Mutating a nanobody against an Actinomycetes N-acetyltransferase

The target is an N-acetyltransferase from Actinomycetes, possibly a single domain of it: MTSQGTEESGTSDVSVTNDEAGQQYTASLDGESVGTAAYERSGDSIVFTHTVVEPAAEGRGVGSALVRHALDEAREQQLTVVPKCQFVAAYIERHPEYQDLTN

The starting nanobody, numbered sequentially along the chain, is: QVQLVESGGGLVQAGGSLRLSCTASGRISDNYTIAWFRQAPGKERDRVSAILLYNDKTWYHDSVKGRFTISRDNAKNTVYLQMNSLKPEDTAVYYCAARDAAYDGGDEYYDYWGQGTQVTVSS

A model of the two together, with the target as the first chain:
């Protein structure tokens, strides 16, 4: 009921930005931060360490939006992805188009 | 594999309190959200409260806000649901459940479930 009491604002689109100073991608819904994908840069590699979504935002595609955005940027920047985060590793396993990023 | 065991249910008078415990096998990774669900006979199972272990962010269903508190003891690998000011409509089987905190499936579903503990609130 509280999840149903969180009214849609007319869009359920997840917005993802890269907070480079904090070394994390941040997802927002309705102007509120609802999830993060933390990383560490090491030369030409990007190491994903944690991906989390707040309980109030469950079921809204936040985790996938974070990872898709981050992997697309890693490809654009020609980075090797090291998926220490289990969610990112599983995402790549399910989406073969990203498997070449892990060597 | 995570195994979850609930305890603390029972019979209580309206207005009373109970504390439920959910203990997990091994250490619970901070990658998990732990939630309490409840199901009364003939009703659908509803999420009552949740806690994200990464940062202790919590959520409460409106019907329990101000009466129920979710918390955890990381050293004991246990999540608690403190239930105060209990009402007969709180009567249900209560389940502890866990999911990867990043999971974003269309339909909400949790990967691991306890067997449930009965809470009965009498008038």
């Amino acid at each position: 009921m509280t999840s149903q009491g969180t009214e849609e604002s007319g869009t359920s689109d997840v917005s993802v930005t890269n907070d480079e100073a904090g070394q994390q991608y941040t997802a927002s819904l309705d102007g509120e931060s609802v999830g993060t994908a933390a990383y560490e840069r090491s030369g030409d590699s990007i190491v994903f360490t944690h991906t989390v979504v707040e309980p109030a935002a469950e079921g809204r595609g936040v985790g996938s939006a974070l990872v898709r955005h981050a992997l697309d940027e890693a490809r654009e920047q020609q980075l090797t992805v090291v998926p220490k985060c289990q969610f990112v590793a599983a995402y790549i396993e399910r989406h073969p188009e990203y498997q070449d990023l892990t060597n | 594999q995570v195994q979850l065991v609930e305890s603390g249910g029972g019979l209580v008078q309206a207005g009373g309190s109970l504390r439920l415990s959910c203990t997990a096998s091994g250490r619970i990774s901070d990658n998990y959200t732990i939630a309490w669900f409840r199901q009364a006979p003939g009703k659908e199972r509803d999420r009552v409260s949740a806690i994200l272990l990464y940062n202790d962010k919590t959520w409460y269903h409106d019907s329990v806000k101000g009466r129920f508190t979710i918390s955890r003891d990381n050293a004991k690998n246990t999540v608690y649901l403190q239930m105060n000011s209990l009402k007969p409509e709180d009567t249900a089987v209560y389940y502890c459940a866990a999911r990867d905190a990043a999971y974003d499936g269309g339909d909400e579903y949790y990967d691991y479930w306890g067997q449930g503990t009965q809470v009965t609130v009498s008038s």

All structures and binding effects described here come from prediction rather than measurement.

The first candidate changes binder alanine 102 to glutamate and tyrosine 110 to glycine, both in the CDR3 loop. Ala102 rests against target Thr51 and Phe87, while Tyr110 hydrogen-bonds to target Glu58. With these mutations, the binder is predicted to bind far less avidly. No reliable pose emerges, perhaps because a charged glutamate is costly to bury beside Phe87, and the starting design remains the running best.

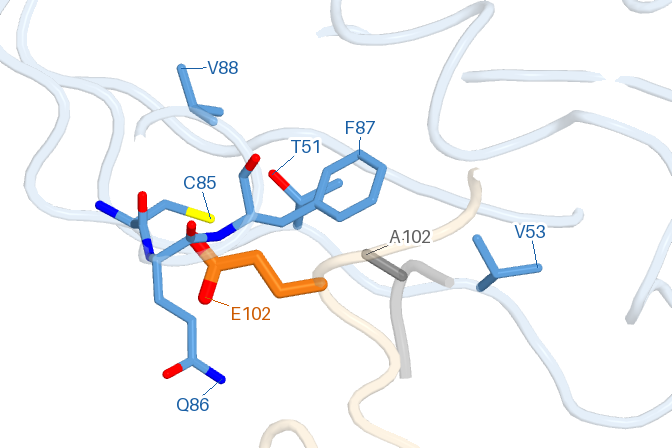
Alanine 102 (gray) to glutamate (orange), overlaid on the earlier pose, with target residues including Thr51 and Phe87 in blue. The close-ups each come from a single predicted structure, whose polar contacts are dashed; the text counts only contacts that most of the models share.

Next come threonine 33 to isoleucine in CDR1 and leucine 52 to methionine in CDR2. Thr33 grazes target Val53, Pro55 and Glu58, and Leu52 lies against target Val52 and Pro55. When the pair enters the running best, predicted binding is greatly weakened. The binder cannot be placed with confidence, so contacts cannot show which mutation is responsible.

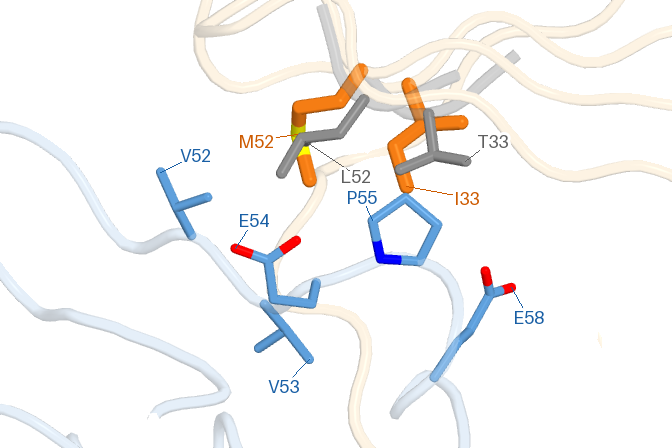
Threonine 33 to isoleucine and leucine 52 to methionine, near target Val52 and Pro55.

The third candidate combines tyrosine 54 to asparagine in CDR2 with tyrosine 103 to phenylalanine in CDR3. Tyr54 covers target His50 and Val52, whereas Tyr103 only brushes target Phe87. Predicted affinity is compromised. Phe103 meets target Gln86, but Asn54 hardly reaches Val52, and the pose shifts, breaking the backbone hydrogen bond from binder Ala101 to target Val53. A small polar amide probably replaces the ring's broad surface poorly.

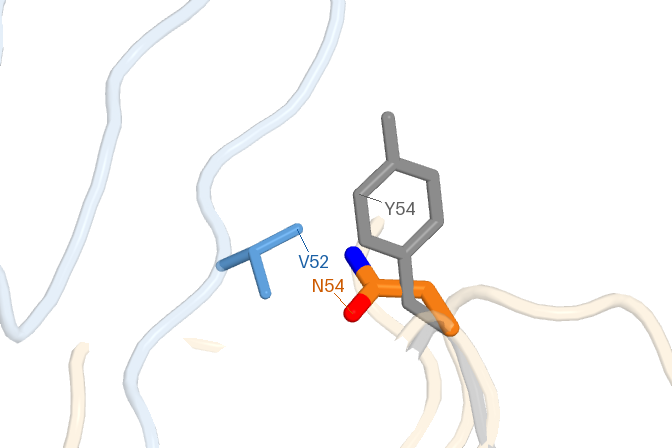
Tyrosine 54 to asparagine beside target Val52, with the old binder overlaid on the new pose.

Asparagine 31 to glutamine in CDR1 is paired with alanine 101 to isoleucine in CDR3. Asn31 skims target His50 and Gln86, and Ala101 touches target Val52 alongside its backbone bond to Val53. These mutations are expected to lower affinity sharply. There is no dependable pose, and a branched side chain at 101 may keep the backbones too far apart to pair.

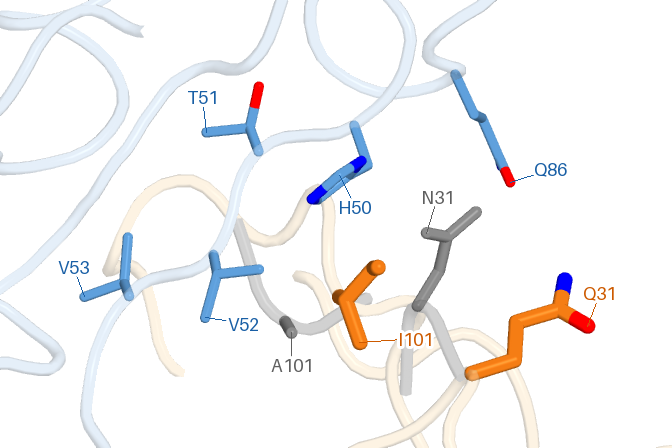
Asparagine 31 to glutamine and alanine 101 to isoleucine, near target His50, Val52 and Val53.

Another candidate changes alanine 101 to asparagine and tyrosine 103 to histidine, altering the contact with target Val52 and the faint one with Phe87. The modelled interface is likely far worse than that of the running best. Its geometry is uncertain, but poor results with both polar and nonpolar replacements suggest that size matters at 101.

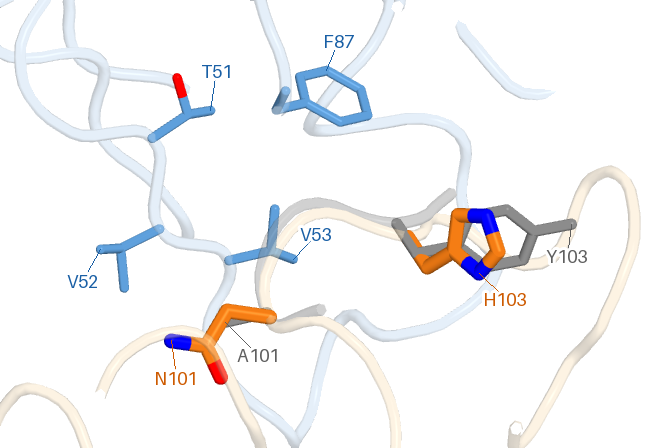
Alanine 101 to asparagine and tyrosine 103 to histidine, near target Val52 and Phe87.

Leucine 52 to tyrosine and alanine 102 to leucine enlarge two binder side chains, one facing target Val52 and Pro55, the other Thr51 and Phe87. With both, the binder is expected to bind much less avidly. No convincing arrangement is found, and added bulk at either site could be the cause.

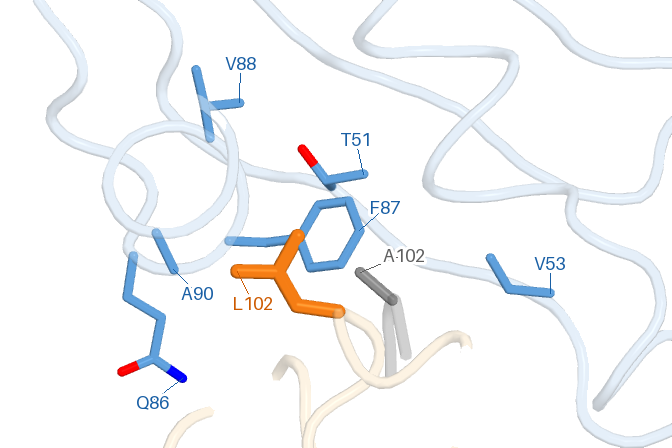
Alanine 102 to leucine, overlaid on the earlier pose near target Thr51 and Phe87.

The seventh candidate carries asparagine 31 to glycine, at the fringe of target His50 and Gln86, and alanine 101 to tyrosine, against target Val52 and Val53. Once they are introduced, computed binding is severely weakened. The binding mode is unresolved. Crowding at 101 again seems plausible, though glycine may also loosen CDR1.

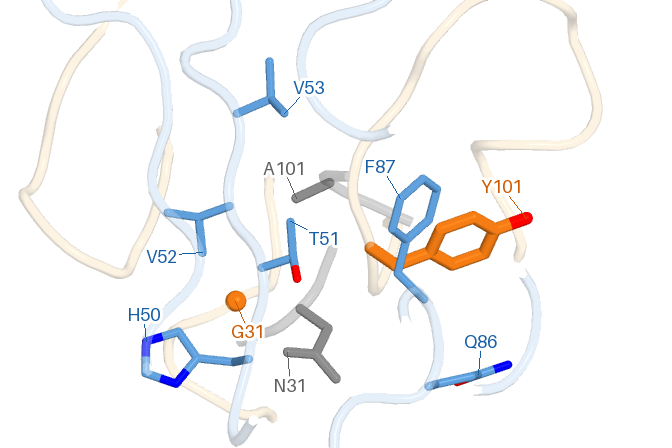
Asparagine 31 to glycine and alanine 101 to tyrosine, near target His50, Val52 and Gln86.

Tyrosine 54 to phenylalanine removes the hydroxyl from the ring over target His50 and Val52. It comes with aspartate 100 to alanine, at a CDR3 position lightly touching target Gln86 and Phe87. Predicted affinity is heavily compromised. Without a trustworthy pose, the contacts offer no explanation.

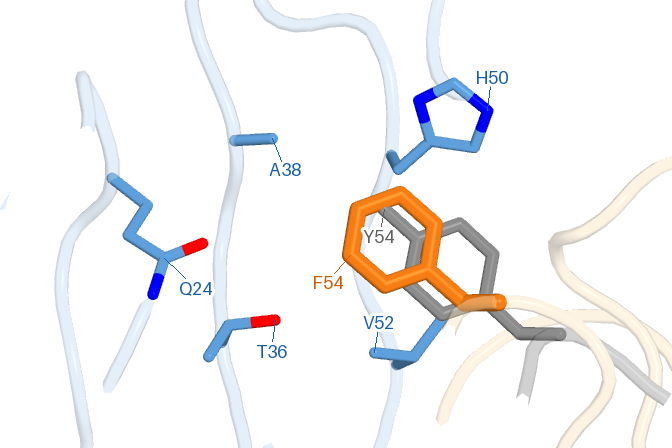
Tyrosine 54 to phenylalanine, near target Ala38, His50 and Val52.

The ninth candidate changes asparagine 55 to threonine in CDR2 and aspartate 104 to serine in CDR3. Asn55 has no lasting target contact, but Asp104 sits against target Gly61 and hydrogen-bonds to the backbone and side chain of Ser64. The pair is expected to lower affinity. Thr55 stays unengaged, while Ser104 keeps the Gly61 contact and trades the Ser64 bonds for one to target Gly63's backbone. A hydroxyl probably anchors this helix less well than a carboxylate.

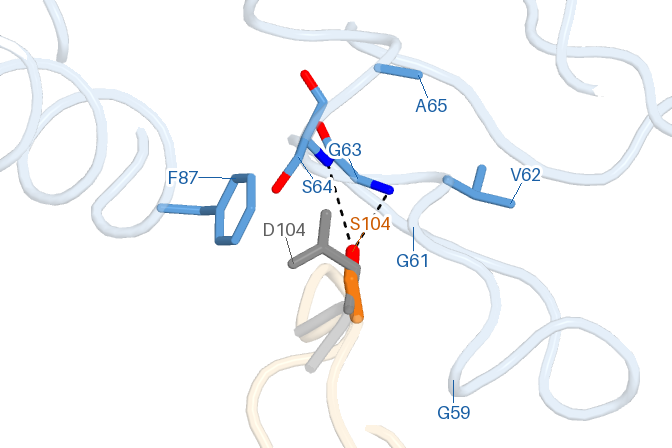
Aspartate 104 to serine, near target Gly61, Gly63 and Ser64.

Threonine 33 to isoleucine returns, now with tyrosine 110 to lysine. Thr33 only grazes target Val53, Pro55 and Glu58, and Tyr110 hydrogen-bonds to that glutamate. The modelled interface is better than that of the running best, and both mutations are carried forward. Ile33 settles on Pro55, a nonpolar match that may explain the gain, while Lys110 has no stable partner. The pose also shifts: binder Asn31 gains contact with target His50 and a bond to Thr51's backbone, and framework Arg47 moves against Pro55 as binder Ala50 and Leu52 leave it. Neither mutation can take sole credit.

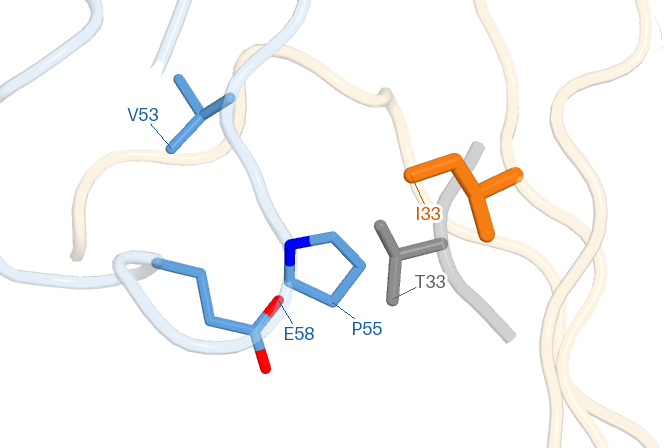
Threonine 33 to isoleucine, near target Val53, Pro55 and Glu58.

The next candidate adds leucine 52 to phenylalanine and tyrosine 103 to asparagine. In the new running best, Leu52 touches target Val52 and Tyr103 leans on target Glu58. With these changes, the binder is predicted to bind less avidly. Phe52 spreads over target Val52, Val53 and Pro55, and Asn103 keeps Glu58 while forming a backbone bond with Gly59. However, binder Asp104 loses its backbone bond to target Gly61, a cost that may outweigh the added contacts.

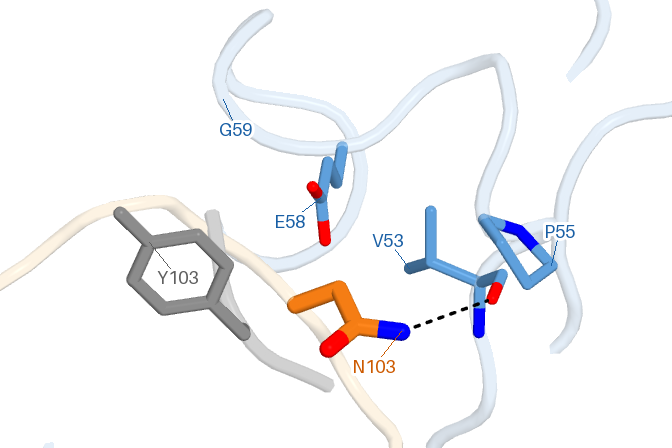
Tyrosine 103 to asparagine, near target Glu58 and Gly59.

Aspartate 30 to glutamate in CDR1 and tyrosine 54 to valine both concern target His50, which Asp30 hydrogen-bonds to and Tyr54 lies against. When they enter the running best, predicted binding is greatly weakened. Val54 still touches His50, but Glu30 disengages, and binder Tyr109 loses target Phe87. The histidine may favor a shorter acid, a broader neighbor, or both.

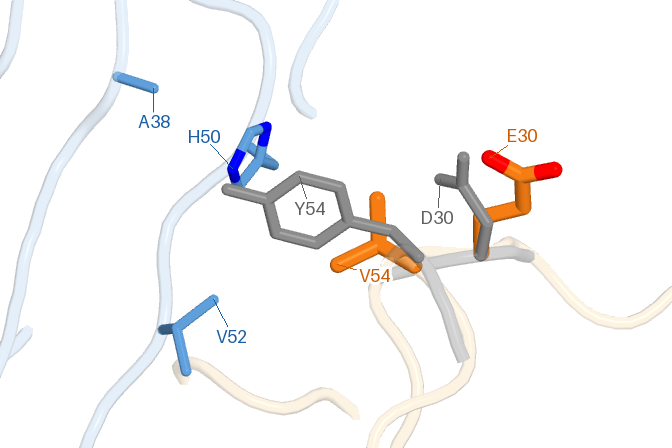
Aspartate 30 to glutamate and tyrosine 54 to valine, near target Ala38, His50 and Val52.

Leucine 52 to phenylalanine, facing target Val52, is now joined by glutamate 108 to threonine in CDR3, where Glu108 forms a salt bridge with target Arg94. Computed affinity is compromised. Phe52 again adds Val53 and Pro55, while Thr108 scarcely reaches Arg94. Binder Asn31 swaps target His50 and Thr51 for Gln86, and binder Trp59 loses its hydrogen bond to target Glu54. Both Phe52 candidates lose bonds elsewhere, suggesting that the ring disturbs the surrounding fit.

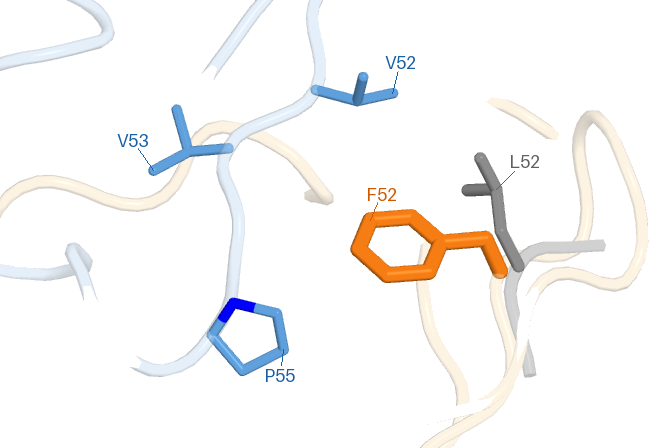
Leucine 52 to phenylalanine, near target Val52, Val53 and Pro55.

The fourteenth candidate combines serine 29 to arginine, at a CDR1 position without steady contacts, and alanine 102 to leucine, against target Thr51 and Phe87. These mutations are expected to lower affinity steeply. Arg29 forms a salt bridge with target Glu93, and Leu102 reaches target Gly63, Ser64, Phe87, Ala90 and Tyr91. Yet the pose shifts, and binder Asp30 and Asn31 lose their bonds to target His50 and Thr51. Leucine may find room only by displacing the binder.

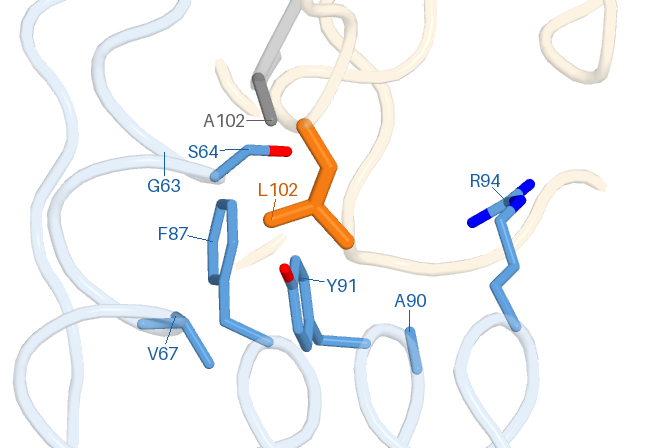
Alanine 102 to leucine near target Phe87, Ala90 and Tyr91, with the old binder overlaid on the new pose.

Next are tryptophan 59 to phenylalanine in CDR2 and tyrosine 109 to aspartate in CDR3. Trp59 covers target Glu54 and Pro55 and hydrogen-bonds to the former, while Tyr109 meets target Phe87. The predicted interface is likely far worse than that of the running best. Phe59 keeps the packing but has no ring nitrogen to donate the bond, a probable part of the cost. Asp109 loses contact, and binder Asp104's backbone bond to target Gly61 disappears.

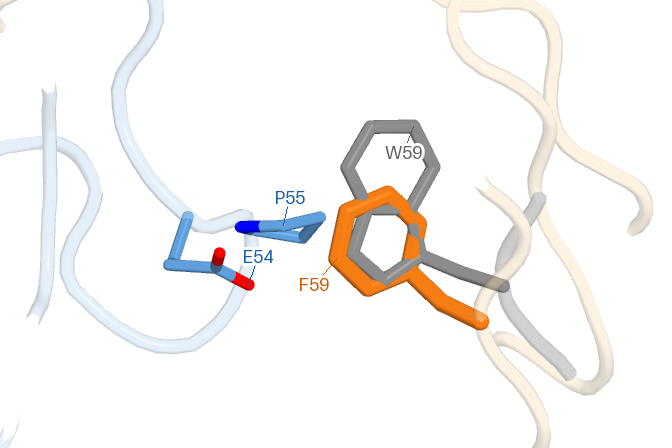
Tryptophan 59 to phenylalanine, beside target Glu54 and Pro55.

Tyrosine 103 to histidine accompanies aspartate 104 to tryptophan. Tyr103 rests on target Glu58, and Asp104 bonds to target Gly61 and Ser64 while touching Phe87. With this pair, the binder is expected to bind less avidly. His103 only brushes Glu58, and Trp104 lies across target Gly63, Ser64 and Phe87 without hydrogen bonds. Extra surface apparently does not replace the aspartate's polar fit.

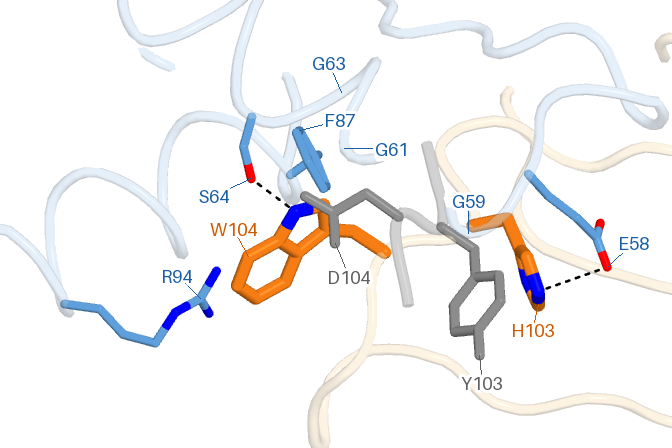
Tyrosine 103 to histidine and aspartate 104 to tryptophan, near target Glu58, Ser64 and Phe87.

The seventeenth candidate changes tyrosine 54 to tryptophan and tyrosine 109 to arginine, replacing rings that touch target His50 and Phe87, respectively. When these enter the running best, predicted binding is improved, and both are kept. Trp54 spans target Ala38, His50 and Val52 and hydrogen-bonds to His50. Arg109 has no persistent contact, and the salt bridge from binder Glu108 to target Arg94 is lost. The larger ring is the likelier source of the gain, although it is never tested alone.

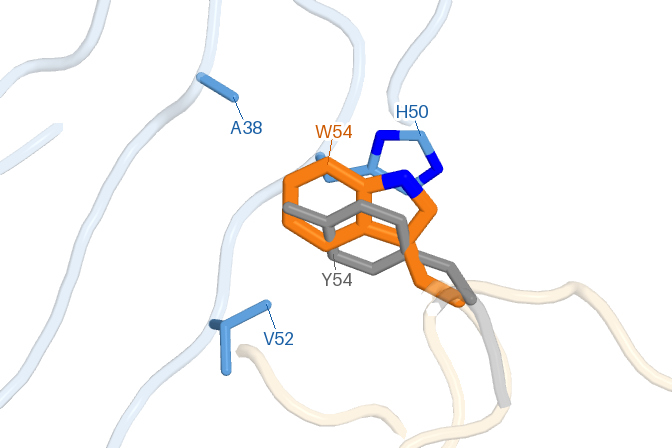
Tyrosine 54 to tryptophan, near target Ala38, His50 and Val52.

Leucine 52 to tyrosine, beside target Val52, is then combined with aspartate 104 to asparagine, which neutralizes the residue bonded to target Gly61 and Ser64. Predicted affinity is severely compromised. No reliable complex emerges. Crowding at 52 and lost charge at 104 would each fit the earlier candidates.

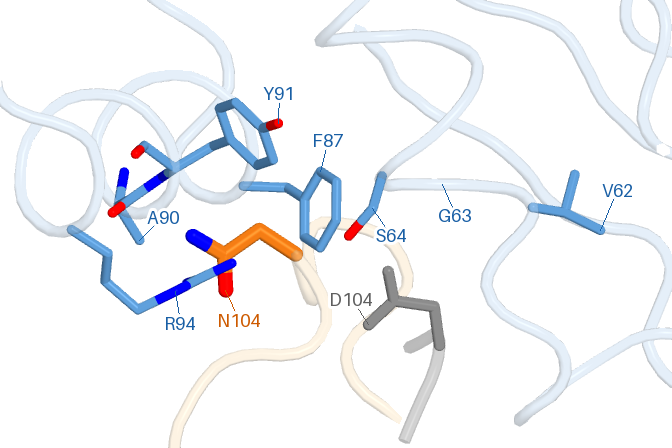
Aspartate 104 to asparagine, overlaid on the earlier pose near target Gly63, Ser64 and Phe87.

Leucine 52 to alanine comes with arginine 99 to lysine in CDR3. Leu52 contacts target Val52, and Arg99 lies along target Glu58 in a salt bridge. These mutations are expected to lower affinity. Both new side chains only just reach their partners, and binder Asn31 lets go of target His50 and Thr51. Alanine is probably too short, and lysine's charge alone may not substitute for arginine's reach and flat guanidinium group.

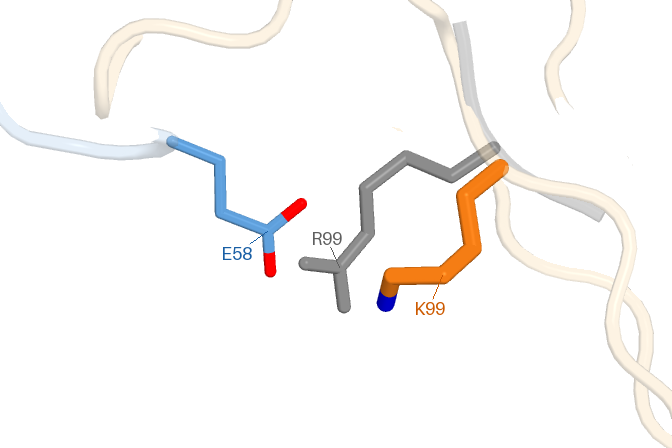
Arginine 99 to lysine, beside target Glu58.

The best design overall is the seventeenth candidate, predicted to bind far better than the start and modelled with a confident interface. It carries threonine 33 to isoleucine, tyrosine 54 to tryptophan, tyrosine 109 to arginine and tyrosine 110 to lysine.

Its sequence is: QVQLVESGGGLVQAGGSLRLSCTASGRISDNYIIAWFRQAPGKERDRVSAILLWNDKTWYHDSVKGRFTISRDNAKNTVYLQMNSLKPEDTAVYYCAARDAAYDGGDERKDYWGQGTQVTVSS

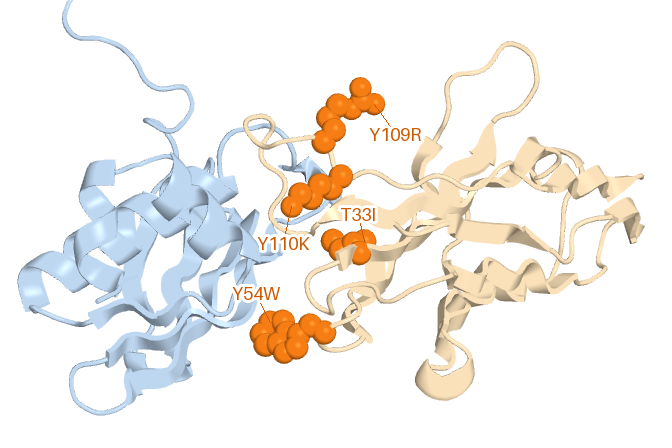
The whole final complex, with the target pale blue, the binder pale orange and the mutated side chains as orange spheres.

Because the mutations come in pairs, the preferences of single positions are inferences. The predictions favor a binder that covers the target's stretch from His50 to Pro55 with well-fitted nonpolar side chains: isoleucine at 33, leucine at 52, and tryptophans at 54 and 59, which supply hydrogen bonds as well as surface. They also favor keeping the polar anchors, with binder Asp30 and Asn31 at target His50 and Thr51, binder Arg99 at target Glu58, and binder Asp104 at target Gly61 and Ser64. Alanine appears to suit binder positions 101 and 102, where the chains approach closely, while 109 and 110 accept basic residues without steady contacts.

The predictions disfavor enlarging those alanines, replacing Leu52, putting a small residue at 54 or removing the carboxylate at 104. Against this target, new contacts seem to help only when the main anchors stay in place.